# Tuning a minibinder against ribosomal protein L7

Target, bacterial 50S ribosomal protein L7 (possibly one domain of it): MSEVDNQKLLALLGLARRAGKLALGFSAVEQLVRKPGRTMVIAASDMGAAQKSKVQRFENLAGLVDDALTGRQMAAAFGREKLVIAGVNDPGFVKGIKKLLDAPSGGA

Starting binder, 89 residues: SETELDIRILLELIEEVEEEAIEAIERLERMEREELAKILKKILEKLIRIEEKIRRGGPEEELEKLVKEYAEVKDEFDEIKKRIRKEEE

Co-folded model of the target and the binder:
């Protein structure tokens, strides 16, 4: 994803957090995926292998974004010391993220 | 700026739901399902009001309240969409 697309992704996640719809961290995301609805997961691009294995066991995912944001970027954006994973199952935010992923590549 | 991008993204989300609601209202009216159309019209009115408040601007605390209001109205919209789909079956 481009730097502009990463900024839009962070804005969507920030809005989801303000709306009370964003899960931050593994414990919160695990709880979220157990709820009705399909979860969009954002995983840090520099996530370790053990952490990736935990993500692979998640069910009912609407999608997985694992190549857009580093753990440092995620942690900084949400005021955390460490953050490698976030999730959202709200249909509007999930759709917004999917549209960002499906946007024609090659935009300026 | 960060806040300007947030507002732009939020407005895009709201506008998309408004367009979807308008289309659904028109379809329901053609199908003579007036009770459901009335519910969607109330939801559409709420979305328009939230959009107007966002466009006026204001302090960050007000924007946060508006995002939460949008999320609640969007939940209402999603629930009514499920009801419409079930009643068409």
């Amino acid at each position: 994803m481009s730097e502009v697309d990463n900024q839009k992704l962070l804005a969507l996640l920030g809005l989801a957090r303000r709306a009370g719809k964003l899960a931050l961290g593994f414990s919160a995301v695990e709880q979220l995926v157990r709820k009705p609805g399909r979860t969009m997961v954002i995983a840090a691009s520099d996530m370790g292998a053990a952490q990736k294995s935990k993500v692979q066991r998640f069910e009912n995912l609407a999608g997985l974004v694992d190549d857009a944001l580093t753990g440092r970027q995620m942690a900084a954006a949400f005021g955390r010391e460490k953050l490698v994973i976030a999730g959202v199952n709200d249909p509007g935010f999930v759709k917004g993220i999917k549209k960002l992923l499906d946007a024609p590549s090659g935009g300026a | 700026s960060e806040t300007e991008l947030d507002i732009r993204i939020l407005l895009e989300l709201i506008e998309e739901v408004e367009e979807e609601a308008i289309e659904a209202i028109e379809r329901l009216e053609r199908m003579e399902r007036e009770e459901l159309a009335k519910i969607l019209k109330k939801i559409l009115e709420k979305l328009i009001r939230i959009e107007e408040k966002i466009r006026r601007g204001g302090p960050e605390e007000e924007l946060e309240k508006l995002v939460k209001e949008y999320a609640e109205v969007k939940d209402e919209f999603d629930e009514i969409k499920k009801r419409i789909r079930k009643e068409e079956e």

The site was mostly helical. The target's Ala11, Leu12, Leu15, Ala19 and Phe93 offered nonpolar surface amid positively charged Lys8, Arg18, Lys21, Lys95 and Lys99, and the binder approached with helices 1 and 3. All structures and binding outcomes here were computed; none was measured.

Each variant carried substitutions in the binder and was compared with the best design so far, the incumbent.

## 1. Leu5 to Ala and Ile9 to Thr

This pair was a predicted step back from the starting design. In helix 1, Leu5 had rested on the target's Gln7 and Ala11, and Ile9 on its Lys8, Leu12 and Leu15. The variant could not be placed reliably, perhaps because both replacements offered less nonpolar surface.

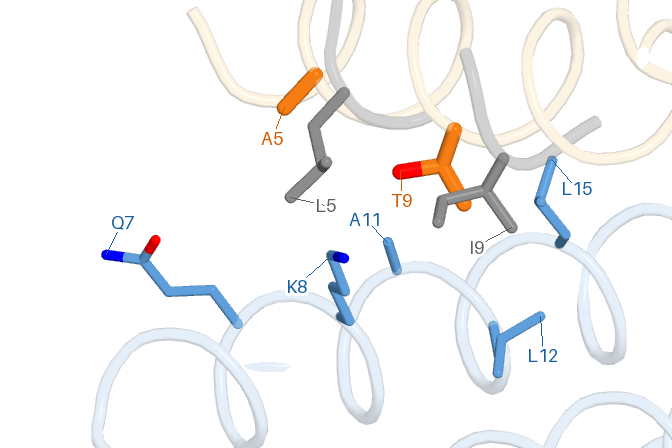
Leu5 to Ala and Ile9 to Thr near target Gln7, Lys8, Ala11, Leu12 and Leu15, with old side chains gray, new ones orange and target residues blue. These views use one predicted model apiece and draw its polar contacts as dashes; the discussion ignores those that don't recur across predictions.

## 2. Asp6 to Leu and Leu10 to Ala

These helix 1 substitutions weakened the modelled interface. Asp6 had formed a salt bridge with target Arg18, and Leu10 had lain against target Leu15. No dependable pose emerged, so the costs of removing a charge and shortening a side chain could not be separated.

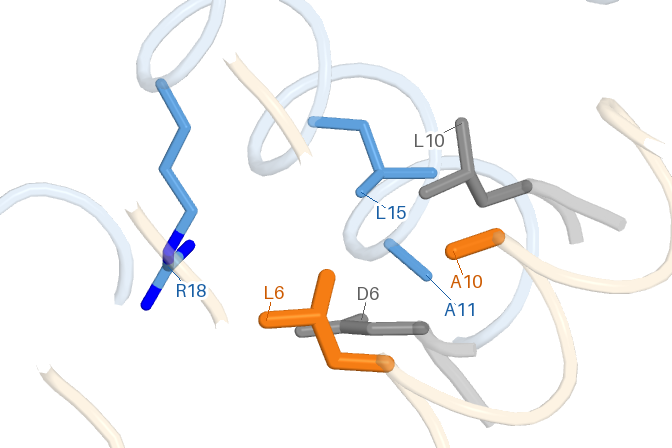
Asp6 to Leu and Leu10 to Ala beside target Ala11, Leu15 and Arg18.

## 3. Ile9 to Leu and Glu16 to Tyr

This variant was predicted to associate less readily than the incumbent, and its placement was uncertain. Leucine moved the branch point of a side chain packed against target Leu12 and Leu15. Tyrosine removed the charge that had paired with target Lys95 and Lys99. Either could have been responsible.

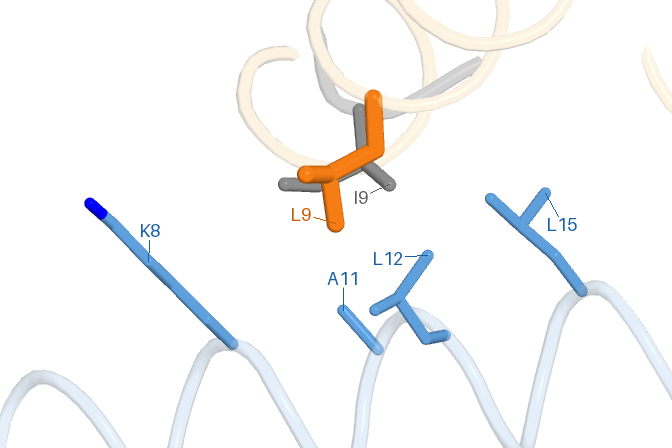
Ile9 to Leu among target Lys8, Ala11, Leu12 and Leu15.

## 4. Glu2 to Leu

With this substitution, the binder was expected to bind far more tightly, and the variant became the incumbent. Glu2, in the N-terminal loop, had made no consistent contact. Leu2 packed against target Arg18, and the backbone of binder Ser1 gained a hydrogen bond to the same arginine, while binder Asp6 and Glu60 lost their salt bridges to it.

Arginine carries its charge on a hydrocarbon stem. Covering that stem and securing the binder's terminus apparently outweighed the lost ion pairs.

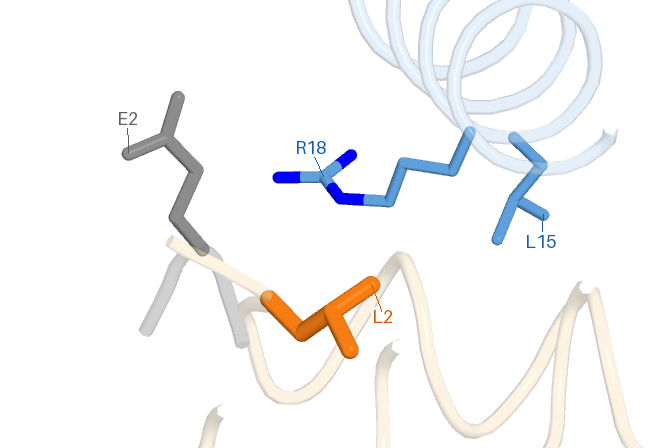
Glu2 to Leu near target Leu15 and Arg18, with the old binder laid onto the new pose.

## 5. Leu2 to Trp and Glu64 to Phe

The prediction was a large regression, with no trustworthy pose. Leu2 and helix 3's Glu64 had both packed on target Arg18, and Glu64 had also formed a salt bridge with it. Aromatic rings can stack on arginine, but these may have crowded it while removing a charge partner.

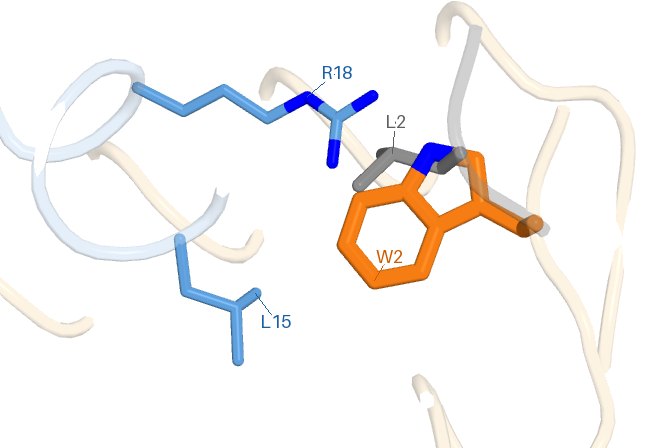
Leu2 to Trp beside target Leu15 and Arg18.

## 6. Leu5 to Met and Glu16 to Ile

The model indicated a much weaker interface and gave no clear placement. Flexible methionine replaced the leucine lying on target Gln7 and Ala11, while isoleucine could not keep Glu16's salt bridge to target Lys99. Which mattered more remained unresolved.

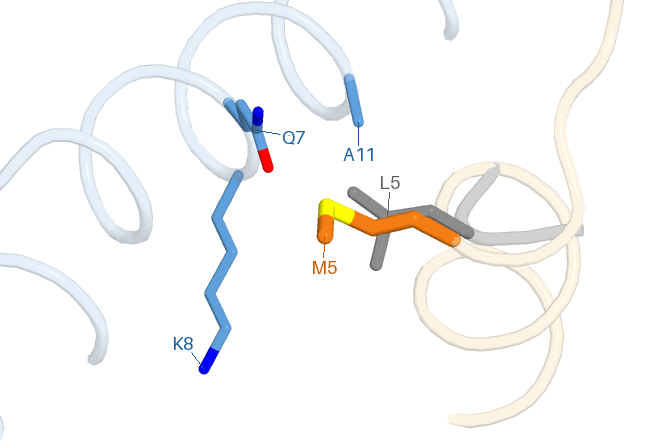
Leu5 to Met near target Gln7, Lys8 and Ala11.

## 7. Glu16 to Ser and Glu64 to Val

Predicted association was poorer than the incumbent's. Ser16 lost the salt bridge to target Lys99 and only grazed Lys95. Val64 still packed on target Arg18 but could not pair with its charge. The variant probably suffered from giving up these ion pairs with little in return.

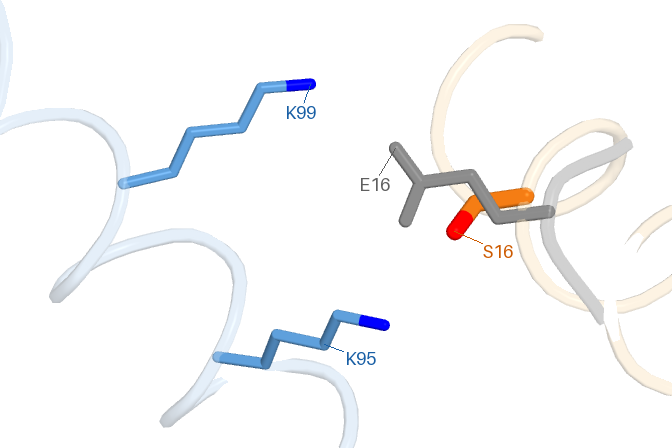
Glu16 to Ser facing target Lys95 and Lys99.

## 8. Leu5 to Ile and Ala21 to Met

So altered, the binder was expected to hold the target much more loosely. Ile5 merely brushed target Gln7 and Ala11, where leucine had packed. Binder position 21 made no lasting contact before or after. Isoleucine's branching near the backbone was thus the likelier cause, although an indirect effect of methionine could not be excluded.

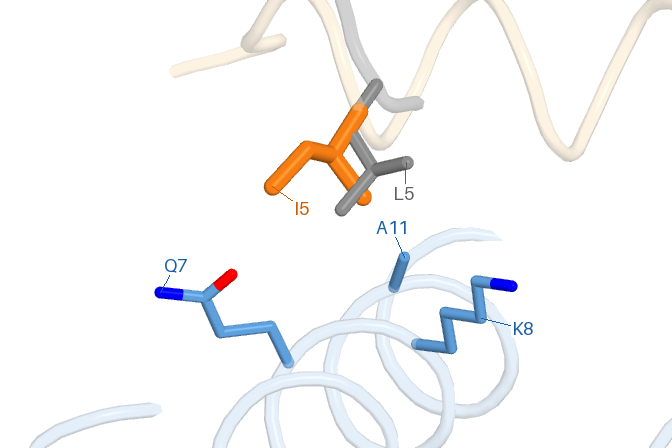
Leu5 to Ile beside target Gln7, Lys8 and Ala11.

## 9. Ile9 to Val and Lys74 to Ser

This pair was a predicted improvement and became the incumbent. Val9 kept contact with target Leu12 and Leu15 and exchanged Lys8 for Ala11, which binder Leu5 no longer packed against. In helix 3, Lys74 had skimmed target Pro91 and Gly92; Ser74 made no steady contact, while binder Asp78 settled onto Pro91.

Smaller side chains may have let the helices seat better, and removing a lysine may have suited the positively charged site.

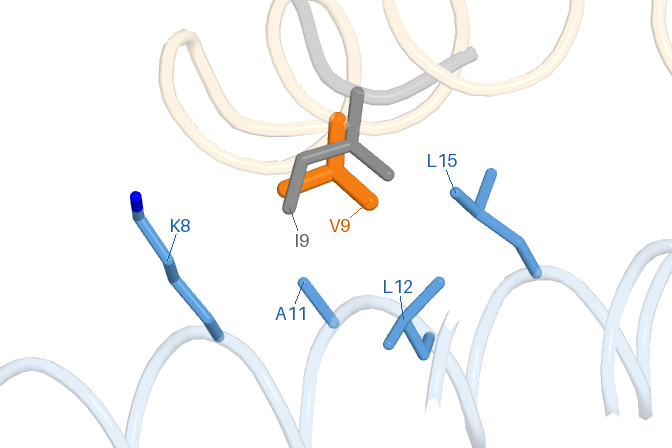
Ile9 to Val among target Lys8, Ala11, Leu12 and Leu15.

## 10. Glu60 to Tyr

The modelled interface weakened, so Glu60 stayed. This helix 3 residue had made only glancing contact with target Arg18, and tyrosine made no persistent contact. The contacts explained little, though longer-range attraction to the arginine may have been lost.

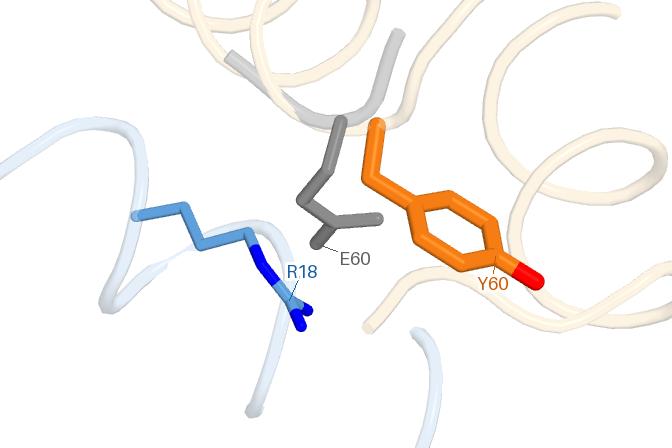
Glu60 to Tyr near target Arg18.

## 11. Glu16 to Leu and Val67 to Phe

This variant was predicted to associate more readily, and it replaced the incumbent. Leu16 traded salt bridges with target Lys95 and Lys99 for packing against them. In helix 3, Phe67 reached target Leu15 as well as the Arg18 and Ala19 that valine had covered. Binder Leu5 regained target Ala11 and Val9 gained Lys8, while binder Leu10 and Ala71 lost their packing on Leu15 and Ala19, respectively.

Greater nonpolar coverage was a plausible explanation, but neither substitution was tested alone. Hydrophobicity at position 16 was no guarantee, since the tyrosine and isoleucine variants had lost ground.

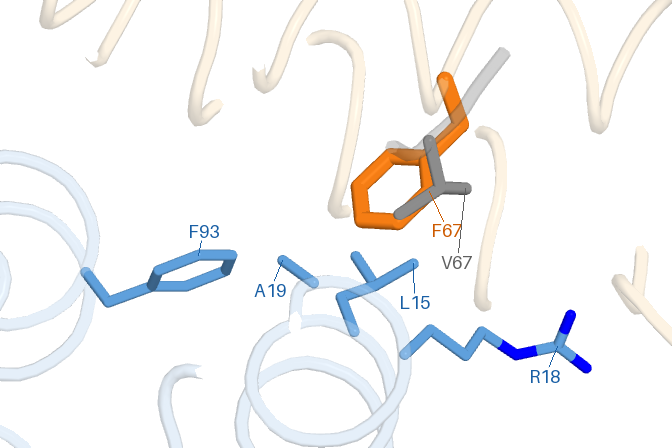
Val67 to Phe beside target Leu15, Arg18, Ala19 and Phe93.

## 12. Asp6 to Gln and Glu32 to Gly

With both in place, the binder was expected to bind about as before, and the incumbent stayed. Gln6 packed on target Ala11 and Leu15, which aspartate had scarcely reached. Loop position 32 had no regular target contact in either form. The added packing brought no evident net benefit.

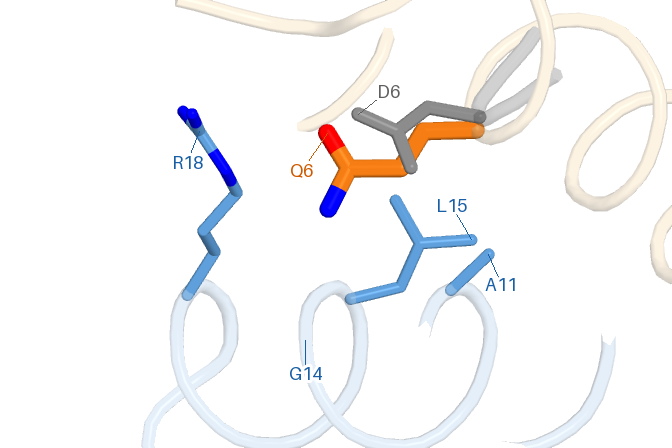
Asp6 to Gln near target Ala11, Gly14, Leu15 and Arg18.

## 13. Glu64 to Asn and Phe67 to Ser

The computed result was a large setback. Asn64 packed on target Arg18 and replaced the salt bridge with a hydrogen bond. Ser67 kept only faint contact with target Leu15 and Ala19, and binder Ser1 lost its hydrogen bond to Arg18.

Binder Leu10 regained Leu15, and binder Glu20 and Glu60 formed salt bridges with target Lys95 and Arg18, respectively. These apparently could not make up for losing the ring and the charge at position 64 together.

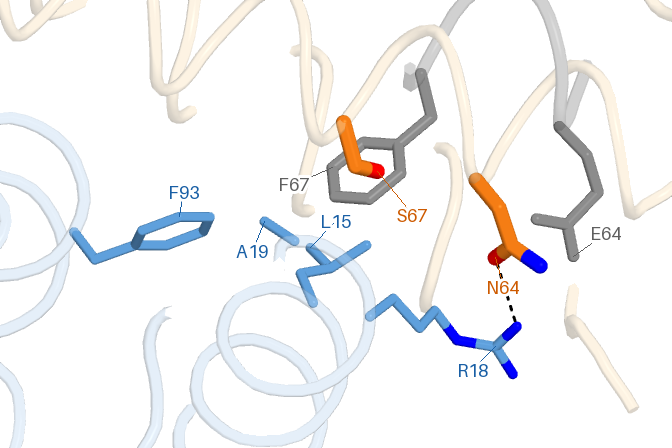
Phe67 to Ser and Glu64 to Asn facing target Leu15, Arg18, Ala19 and Phe93.

## 14. Leu10 to Trp and Asp78 to Arg

The model left the interface about as strong as before, so neither substitution was kept. Trp10, like leucine, only brushed target Leu15. Arg78 preserved packing on target Pro91 and removed a like-charge pairing with Asp90, while binder Leu13 gained contact with target Gly92. That repulsion may have been minor, or tryptophan may have offset its relief.

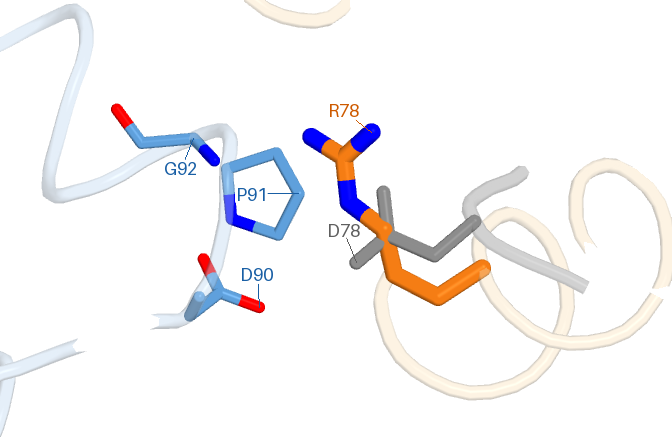
Asp78 to Arg near target Asp90, Pro91 and Gly92.

## 15. Leu2 to Glu and Glu64 to Tyr

This variant was predicted to associate far less readily and had no reliable pose. It removed both Leu2's packing on target Arg18 and Glu64's salt bridge to it. The loss was consistent with leucine's earlier benefit, although tyrosine may have contributed.

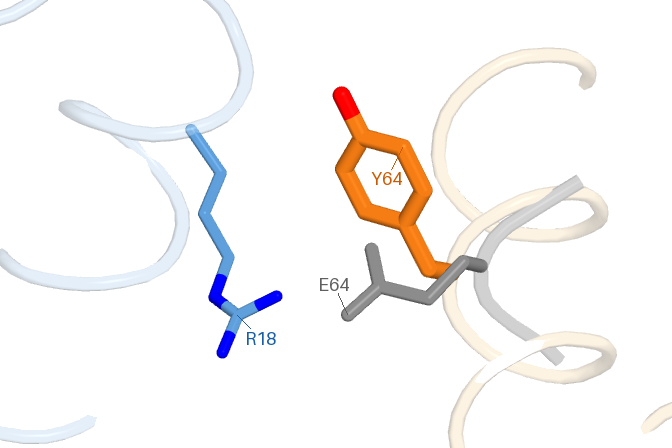
Glu64 to Tyr near target Arg18, with the variant laid onto the earlier design's pose.

## 16. Leu13 to Gln

With glutamine at this helix 1 position, expected binding loosened. Leu13 had packed on target Phe93. Gln13 kept that contact, added target Leu12 and hydrogen-bonded to the backbone of Gly92, while binder Leu10 regained target Leu15. Stripping water from a polar amide in these nonpolar surroundings probably cost more than the new contacts repaid.

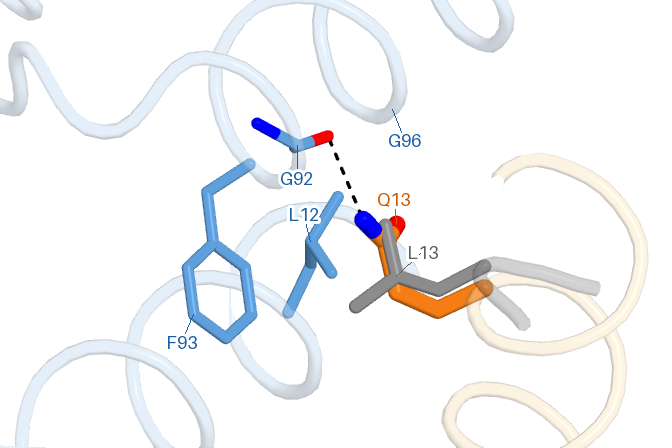
Leu13 to Gln among target Leu12, Gly92, Phe93 and Gly96.

## What the target favored

The best design was variant 11, carrying Glu2 to Leu, Ile9 to Val, Glu16 to Leu, Val67 to Phe and Lys74 to Ser. Its interface was confidently modelled, and its predicted binding far exceeded that of the start.

Final binder: SLTELDIRVLLELIELVEEEAIEAIERLERMEREELAKILKKILEKLIRIEEKIRRGGPEEELEKLFKEYAEVSDEFDEIKKRIRKEEE

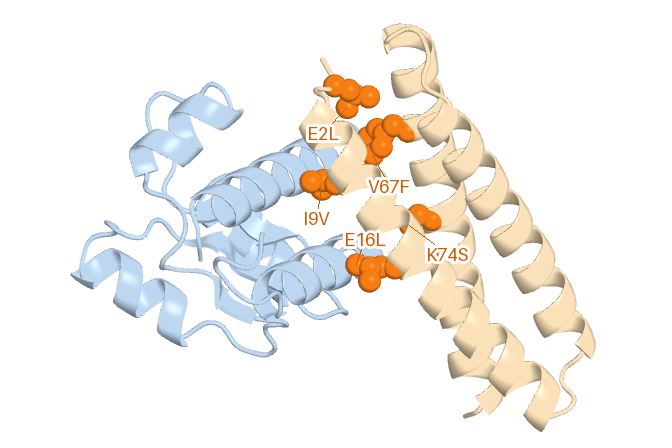
The final complex, with the target pale blue, the binder pale orange and side chains that differ from the start shown as orange spheres.

The predictions favored surrounding target Arg18 with the binder's Leu2, Ser1 backbone, acidic Glu64 and aromatic Phe67, whose ring also covered target Leu15 and Ala19. Along helix 1, they favored nonpolar side chains of particular shapes: Leu5 on target Gln7 and Ala11, Val9 on Lys8, Ala11 and Leu12, Leu13 on Phe93, and Leu16 on Lys95 and Lys99. Binder Glu12 and Asp75 added salt bridges to target Lys8 and Lys21, though neither was varied.

The predictions disfavored glutamine at binder position 13, tyrosine at 60, and every variant that replaced Leu5 or Glu64 or shrank Phe67. The evidence for those last three came from paired substitutions and was less certain. Overall, the modelled target favored well-fitted nonpolar packing, even against its lysines and arginine, and extra polar contacts did not by themselves make a better design.